User: A single tyrosine sits among several arginines at a site on this bacterial thioesterase superfamily protein. What does a minibinder need in order to fit there?

The target is: MKNHITFVKVRYSETDQMGFVHHSNYAQYLEIARLEWLEQLGISYKWMEENGVMLPVYNLNTTFKKSALFDDCLKIETSLRNIPTVRIMFDYKVYNQNEELLTVASTELIFMNTKTGRPMRCPKYILEKL

The starting binder, 67 residues long, is: QNFSFDEFQDTEMEVIYGIMKGNLTEGARQKYIKILKKQIKYLEKYGEDEFSKALLKTNKLSLKELQ

Structure prediction before any mutation:
């Protein structure tokens, strides 16, 4: 729910000599997408951290179906899996410019209180926007 | 059916904190299993919207991982 579309251009440094994106770069692509998902709700992750809330990644799953190439324009569809609790879960579908499905992914993040170092409930300022 | 979303989240916080500290007790694990079963039963009976259906699926997977 609350779908957001993010576009990321694959840069030369993210690819090997044959132009294939190394799988490790997907963690960064997904991070860009989920941060933009928050921004579309009017929520800055920087502001969240300044106000004592961080979102470390607890679990990251990726399934690679087709390689991304240098200079591809990746379309990343980010969706919220369910109403957030202590955990917030995102699903991602990554397409190239030809609408071919390249990768399916998911992330599970945990709301953490930076002052206590303990898990916390999803802040009300996020829940209000859903 | 008496389901408390607050009780669920309190238990979830306790379990996650225990996992992070490397000290998930059998008691905490069993408590989380019990509350997951309650939430699953509630959602199966009353959960008709898209979020409830997704949460039901997630909770079933979480329960499977704990057992």
């Amino acid at each position: 729910m609350k779908n957001h579309i993010t576009f990321v251009k694959v840069r030369y440094s993210e690819t090997d000599q044959m132009g294939f994106v190394h799988h490790s770069n997907y963690a960064q692509y997904l991070e860009i997408a989920r941060l933009e998902w928050l921004e579309q709700l009017g929520i800055s992750y920087k502001w969240m951290e300044e106000n004592g809330v961080m979102l470390p990644v607890y679990n990251l799953n990726t399934t690679f179906k087709k390689s991304a190439l240098f200079d591809d324009c990746l379309k990343i569809e980010t969706s919220l899996r369910n109403i957030p609790t202590v955990r917030i879960m995102f699903d991602y579908k990554v397409y190239n410019q030809n609408e071919e499905l390249l990768t399916v992914a998911s992330t599970e993040l945990i709301f953490m209180n930076t002052k206590t170092g303990r898990p916390m409930r999803c802040p009300k300022y996020i829940l209000e926007k859903l | 059916q008496n389901f408390s979303f607050d009780e669920f989240q309190d238990t979830e916080m306790e379990v996650i904190y225990g996992i992070m500290k490397g000290n998930l007790t059998e008691g905490a694990r069993q408590k989380y299993i019990k509350i997951l079963k309650k939430q699953i039963k509630y959602l199966e009976k009353y959960g008709e919207d898209e979020f409830s259906k997704a949460l039901l699926k997630t909770n079933k997977l979480s329960l499977k991982e704990l057992q």

Reply: We can compare each mutant of the binder with the running best, initially the starting design, which has no reliable placement on the target. All the structures and effects on binding discussed here are computed, and none is measured.

User: What happens with F51Y and T58Y, both in helix 3?

Reply: Predicted binding is weaker. One substitution adds a hydroxyl to a ring, and the other replaces a small polar side chain with a large aromatic one. Neither design docks reliably, so contacts cannot explain the difference.

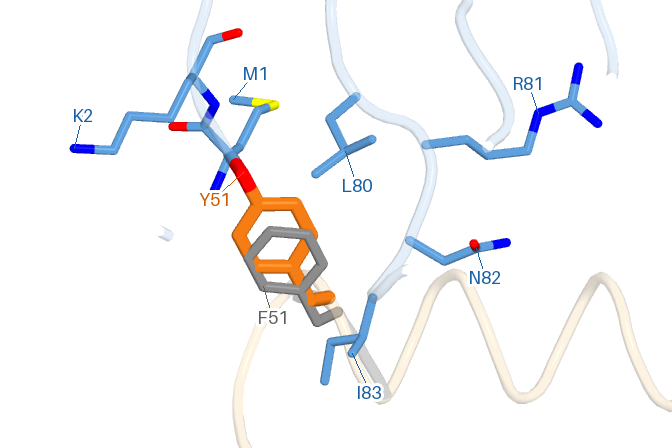
F51Y near target R81, N82 and I83, with the old side chain gray, the new one orange and target residues blue. Here and below, any dashes link polar atoms that lie close in one sampled model; the description keeps to bonds found in a majority of the models.

User: How about I16F in helix 1 with Y32K in helix 2?

Reply: This mutant is predicted to bind more weakly than the start. Position 16 stays hydrophobic but grows, while position 32 trades a ring for a positive charge. The binder's placement remains uncertain.

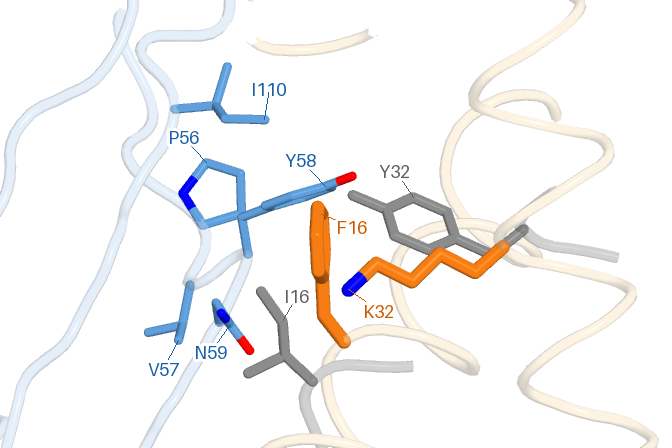
I16F and Y32K with target P56, Y58 and I110, the old binder overlaid on the new pose.

User: And Y17H in helix 1 with Y32F?

Reply: The pair weakens predicted binding. One binder tyrosine becomes a smaller, more polar ring and the other loses its hydroxyl, with no dependable contacts before or after.

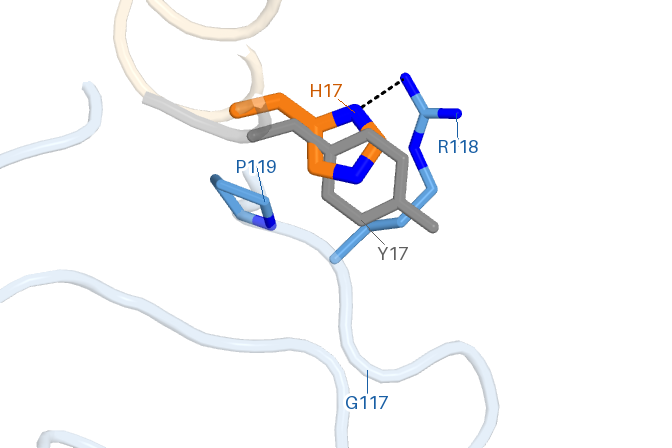
Y17H beside target G117, R118 and P119.

User: What about D6E and Y17M, both in helix 1?

Reply: Predicted binding is weaker here too. The acid at position 6 lengthens, and a flexible thioether replaces the ring at 17, but the binder finds no settled position.

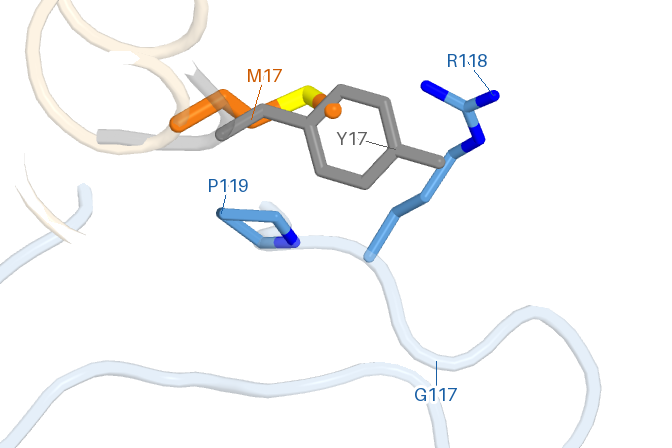
Y17M beside target G117, R118 and P119.

User: What does E12F in helix 1 do alongside R29K in helix 2?

Reply: The mutant is predicted to bind more weakly. Position 29 keeps its positive charge, while position 12 exchanges an acid for a hydrophobic ring. The docking is too uncertain to show why this hurts.

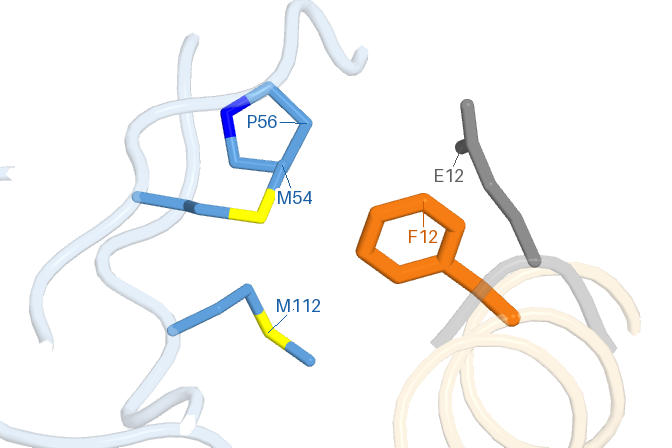
E12F with target M54, P56 and M112, the old binder overlaid on the new pose.

User: Suppose helix 1 takes Q9S and Y17L?

Reply: That gives weaker predicted binding than the start. Serine shortens a polar side chain, and leucine removes an aromatic ring and its hydroxyl. There is still no trustworthy interface to interpret.

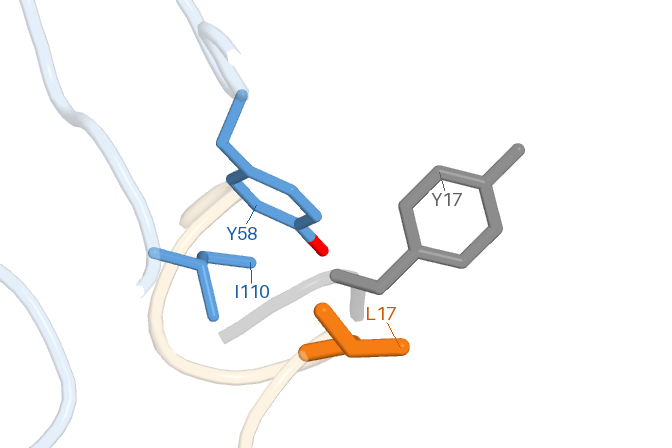
Y17L with target Y58 and I110, the old binder overlaid on the new pose.

User: And E12W with M20Y, in the same helix?

Reply: Binding is predicted to be weaker. Both substitutions add large rings, but the extra aromatic surface does not yield a defined binding mode.

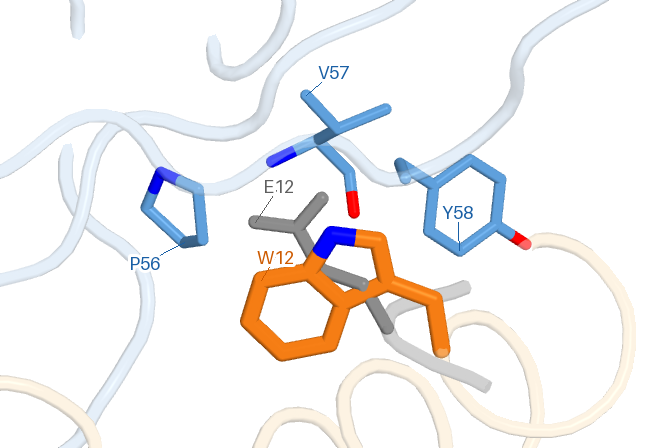
E12W with target P56, V57 and Y58, the old binder overlaid on the new pose.

User: How does E12F fare when paired with F51I?

Reply: It is again predicted to bind more weakly, so the start remains the running best. Helix 1 gains a ring in place of an acid and helix 3 loses one, with the placement unresolved.

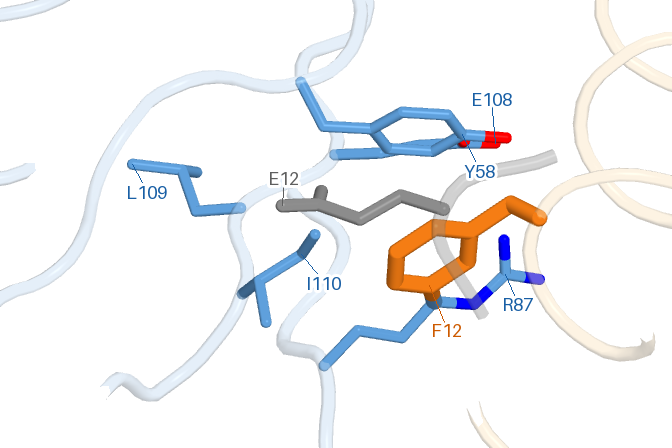
E12F with target Y58, R87 and I110, the old binder overlaid on the new pose.

User: What about M13E in helix 1 and L61A in helix 3?

Reply: Predicted binding is stronger, and this mutant becomes the running best. The binder now has a well-defined placement. Its E13 lies against target V86 and M120, forms a salt bridge with target R121 and hydrogen-bonds to that arginine's backbone. Glutamate plausibly suits this loop because its carbon stem can meet hydrophobic groups while its tip pairs with the positive charge. Binder A61 makes no lasting target contact, although the substitutions arrive together and neither can take sole credit.

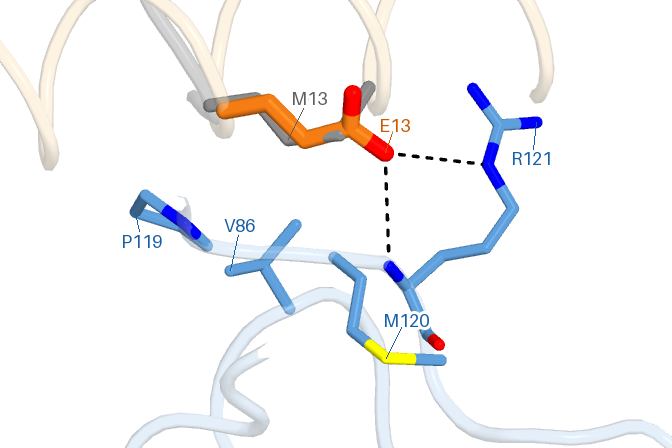
M13E among target V86, P119, M120 and R121.

User: From there, what do E13Y and I19M in helix 1 do?

Reply: Predicted binding is far weaker, and both are dropped. The defined placement disappears. Tyrosine cannot reproduce the salt bridge from binder E13 to target R121, whereas binder I19 only grazes target Y58, so position 13 is the likelier cause.

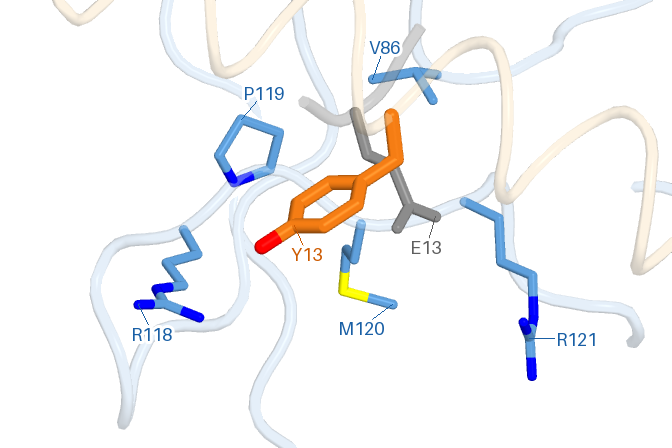
E13Y near target V86, M120 and R121.

User: And A28E in helix 2 with A54Y in helix 3?

Reply: This mutant is predicted to bind more tightly, and both substitutions carry forward. Binder A54 just brushes target R81 and N82, while the tyrosine rests against both and reaches target M89, which may help by covering more surface. Position 28 has no persistent target contact in either form.

Elsewhere, binder E14 gains a salt bridge to target R118, and binder E65 a hydrogen bond to target Y58. Binder T58 loses its hydrogen bond to target N82 and its contact with M89 but meets target R87, and binder F51 leaves target M1.

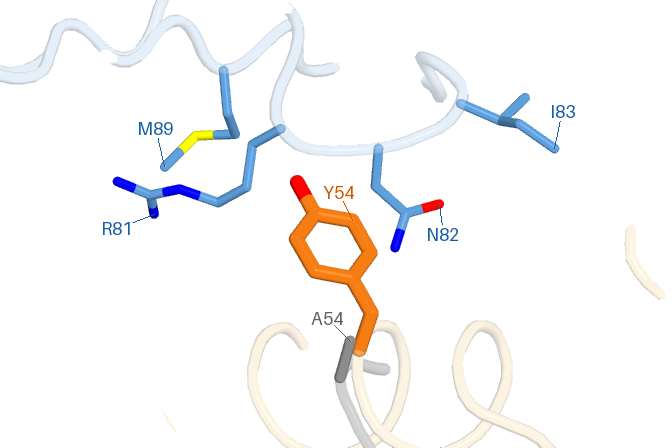
A54Y with target R81, N82, I83 and M89, the old binder overlaid on the new pose.

User: What if I19L comes with Y54A, which restores the alanine?

Reply: Predicted binding is far stronger, making this the running best. Binder A54 sits against target N82 and I83, giving up the tyrosine's contacts with R81 and M89. Binder L19, like the isoleucine, only skims target Y58.

Binder E12 and L55 now press against target T85, and binder M20 against target I110. Binder F5 leaves target T85, and the salt bridges from binder E12 to target R87 and binder E14 to target R118 disappear. The helices may be seating better overall, but the contacts do not settle why. Alanine alone is an incomplete explanation, since it is also present in the design that the A28E and A54Y mutant displaces.

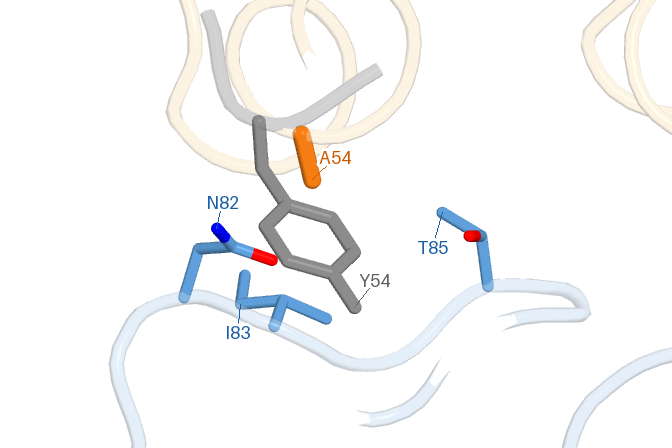
Y54A with target N82, I83 and T85, the old binder overlaid on the new pose.

User: What is the effect of D6Y with E13N?

Reply: The mutant is predicted to bind far more weakly and is set aside. Binder D6 and E13 each form a salt bridge with target R121. In their place, Y6 merely leans on that arginine, and N13 touches target V86, P119 and M120 without the salt bridge or backbone hydrogen bond. Binder E12 also loses its hydrogen bonds to target T85 and V86. Lost charge pairing probably contributes, and the new packing does not appear to compensate.

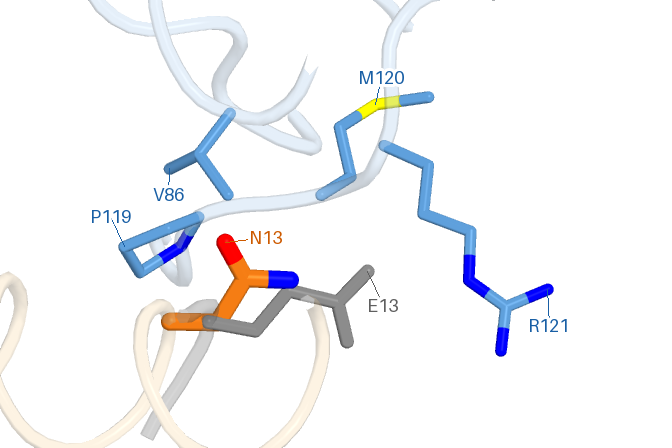
E13N among target V86, P119, M120 and R121.

User: How about Q9L and A54F?

Reply: Predicted binding is much weaker, so the running best stands. In it, binder Q9 lies along target R121 and binder A54 meets target N82 and I83, but the mutant cannot be placed reliably. Leucine may suit the charged surroundings poorly. Bulk alone is a doubtful explanation at 54, where tyrosine fits in an earlier mutant.

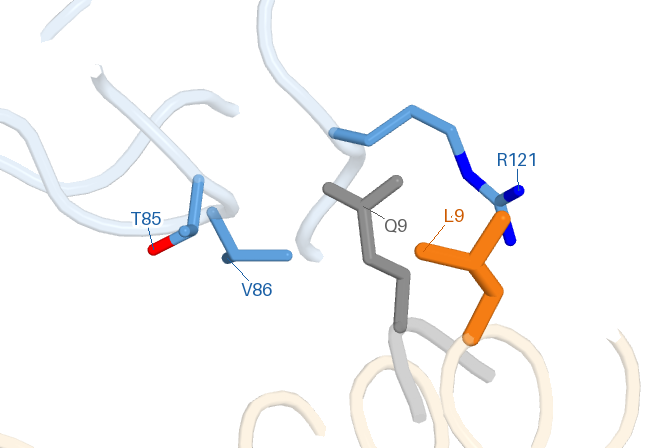
Q9L with target T85, V86 and R121, the mutant overlaid on the earlier design's pose.

User: And the neighbouring substitutions E12K and E13S?

Reply: They make predicted binding far weaker, and neither is kept. Binder E12 hydrogen-bonds to target T85 and the backbone of V86, while binder E13 holds target R121. With both replaced, the docking becomes uncertain. Lysine brings positive charge to an arginine-rich surface and serine is short and neutral, so either could be responsible.

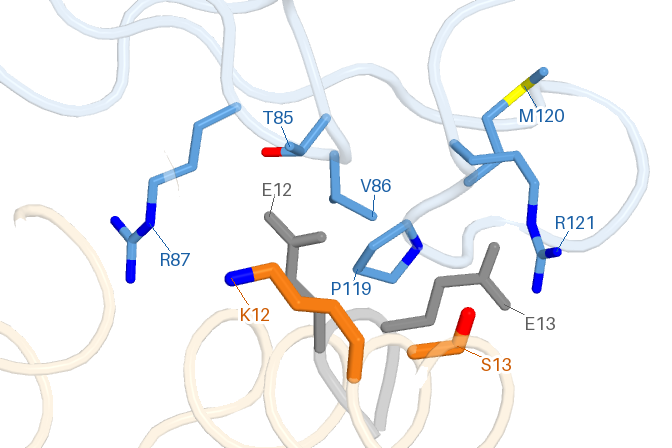
E12K and E13S with target T85, V86, R87 and R121, the mutant overlaid on the earlier design's pose.

User: What do E13M and I16M do together?

Reply: This mutant is predicted to bind much more weakly and is not retained. Binder M13 contacts target V86, P119, M120 and R121, but lacks glutamate's salt bridge and hydrogen bond. Binder M16 keeps isoleucine's contacts with target R87, I110 and P119, exchanging V86 for Y58.

New contacts appear, including a salt bridge from binder E12 to target R87, while binder E12 and F51 lose packing against target T85, and binder A54 leaves target I83. The result suggests that hydrophobic contact at 13 is a poor substitute for the polar bonds, though I16M may share the blame.

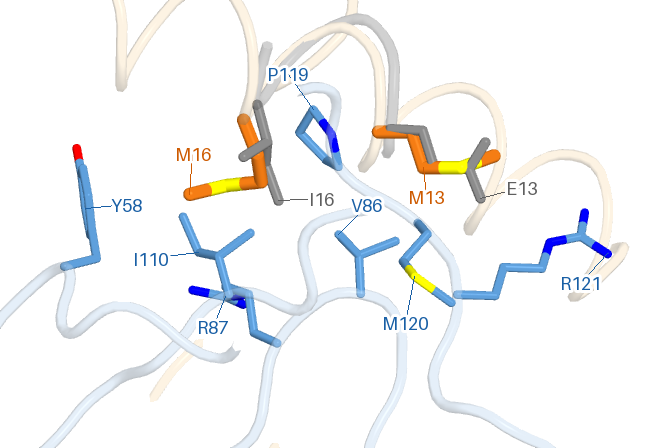
E13M and I16M among target Y58, V86, I110, M120 and R121.

User: What about T58E and A61E in helix 3?

Reply: Predicted binding is far weaker, leaving the running best unchanged. Binder T58 touches target T85 and R87 and hydrogen-bonds to the arginine; glutamate makes a salt bridge there but loses T85. Binder E61 meets target R87 more fully than alanine does, yet lies close to the negatively charged target E108. That repulsion, along with binder E12 losing its packing against target T85, may outweigh the new bridge.

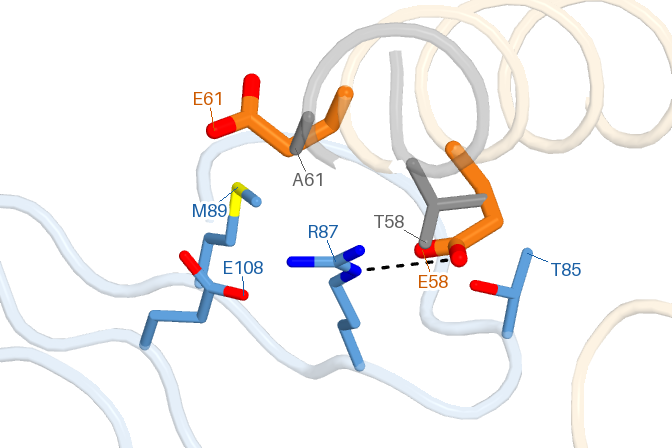
T58E and A61E near target T85, R87, M89 and E108.

User: And Q9E with F51T?

Reply: The pair is predicted to bind far more weakly and is discarded. Binder E9 keeps glutamine's contact with target R121 and adds a salt bridge. However, binder F51 covers target I83 and T85, whereas threonine scarcely reaches I83, and binder E12 again loses packing against target T85. Removing the ring plausibly costs more than the added charge pair supplies.

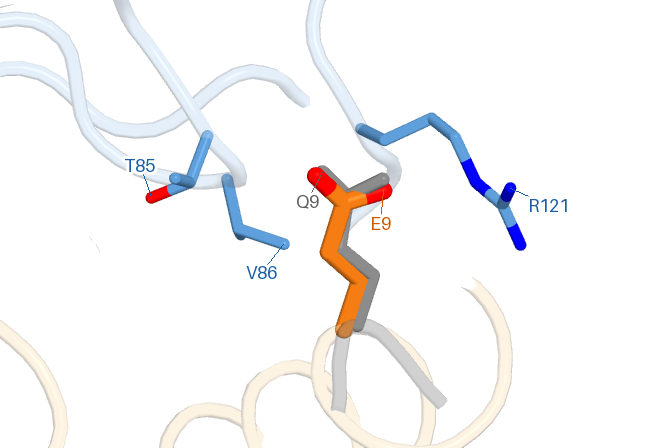
Q9E beside target T85, V86 and R121.

User: What happens with I16M and Y17D?

Reply: Predicted binding is much weaker, and neither substitution carries forward. Binder I16 nestles among target V86, R87, I110 and P119, and binder Y17 lies against target R118 and P119, while the mutant has no dependable placement. Aspartate might seem a match for the arginine, but it lacks tyrosine's broad face for covering proline. I16M is never tested alone, so its share is unknown.

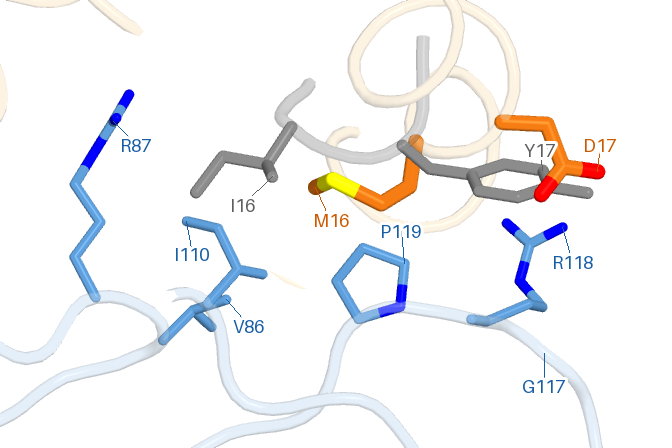
I16M and Y17D with target V86, I110, R118 and P119, the mutant overlaid on the earlier design's pose.

User: Which design comes out best overall?

Reply: It is the one carrying M13E, I19L, A28E and L61A. Its predicted binding is far stronger than the start's, and its interface is modelled with confidence.

Its sequence is: QNFSFDEFQDTEEEVIYGLMKGNLTEGERQKYIKILKKQIKYLEKYGEDEFSKALLKTNKASLKELQ

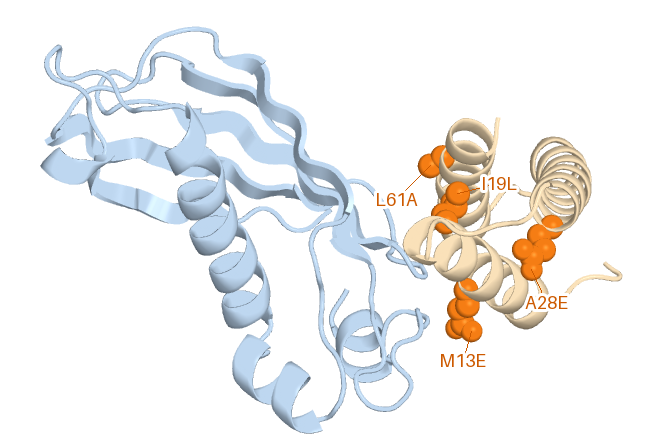
The whole final complex, with the target pale blue, the binder pale orange and side chains that differ from the start as orange spheres.

User: So what does this target want from a binder?

Reply: The predictions favor acids on helix 1 facing the target's loops. Glutamate at binder position 13 engages both the charge and the backbone of target R121, with binder D6 and D10 adding salt bridges and Q9 lying alongside. Binder E12 supplies hydrogen bonds to target T85 and the V86 backbone. Further along, the favored side chains are hydrophobic or aromatic: binder I16 against target V86, I110 and P119, binder Y17 against target R118 and P119, and binder M20 against target Y58, I110 and M112.

On helix 3, the favored design uses F51, A54 and L55 to cover the target loop from N82 to T85. Small hydroxyl side chains, binder T58 and S62, hydrogen-bond to target R87, and binder E65 to target Y58. Binder L19, E28 and A61 are retained but make little or no contact, so their roles are uncertain.

Because the substitutions come in pairs, the cautions about single positions are inferences. The predictions argue against removing the acids at binder positions 12 and 13, trading the rings at 17 and 51 for small polar groups, and placing an acid near target E108. Even on this arginine-rich surface, they disfavor an extra salt bridge that comes at the expense of existing packing and hydrogen bonds.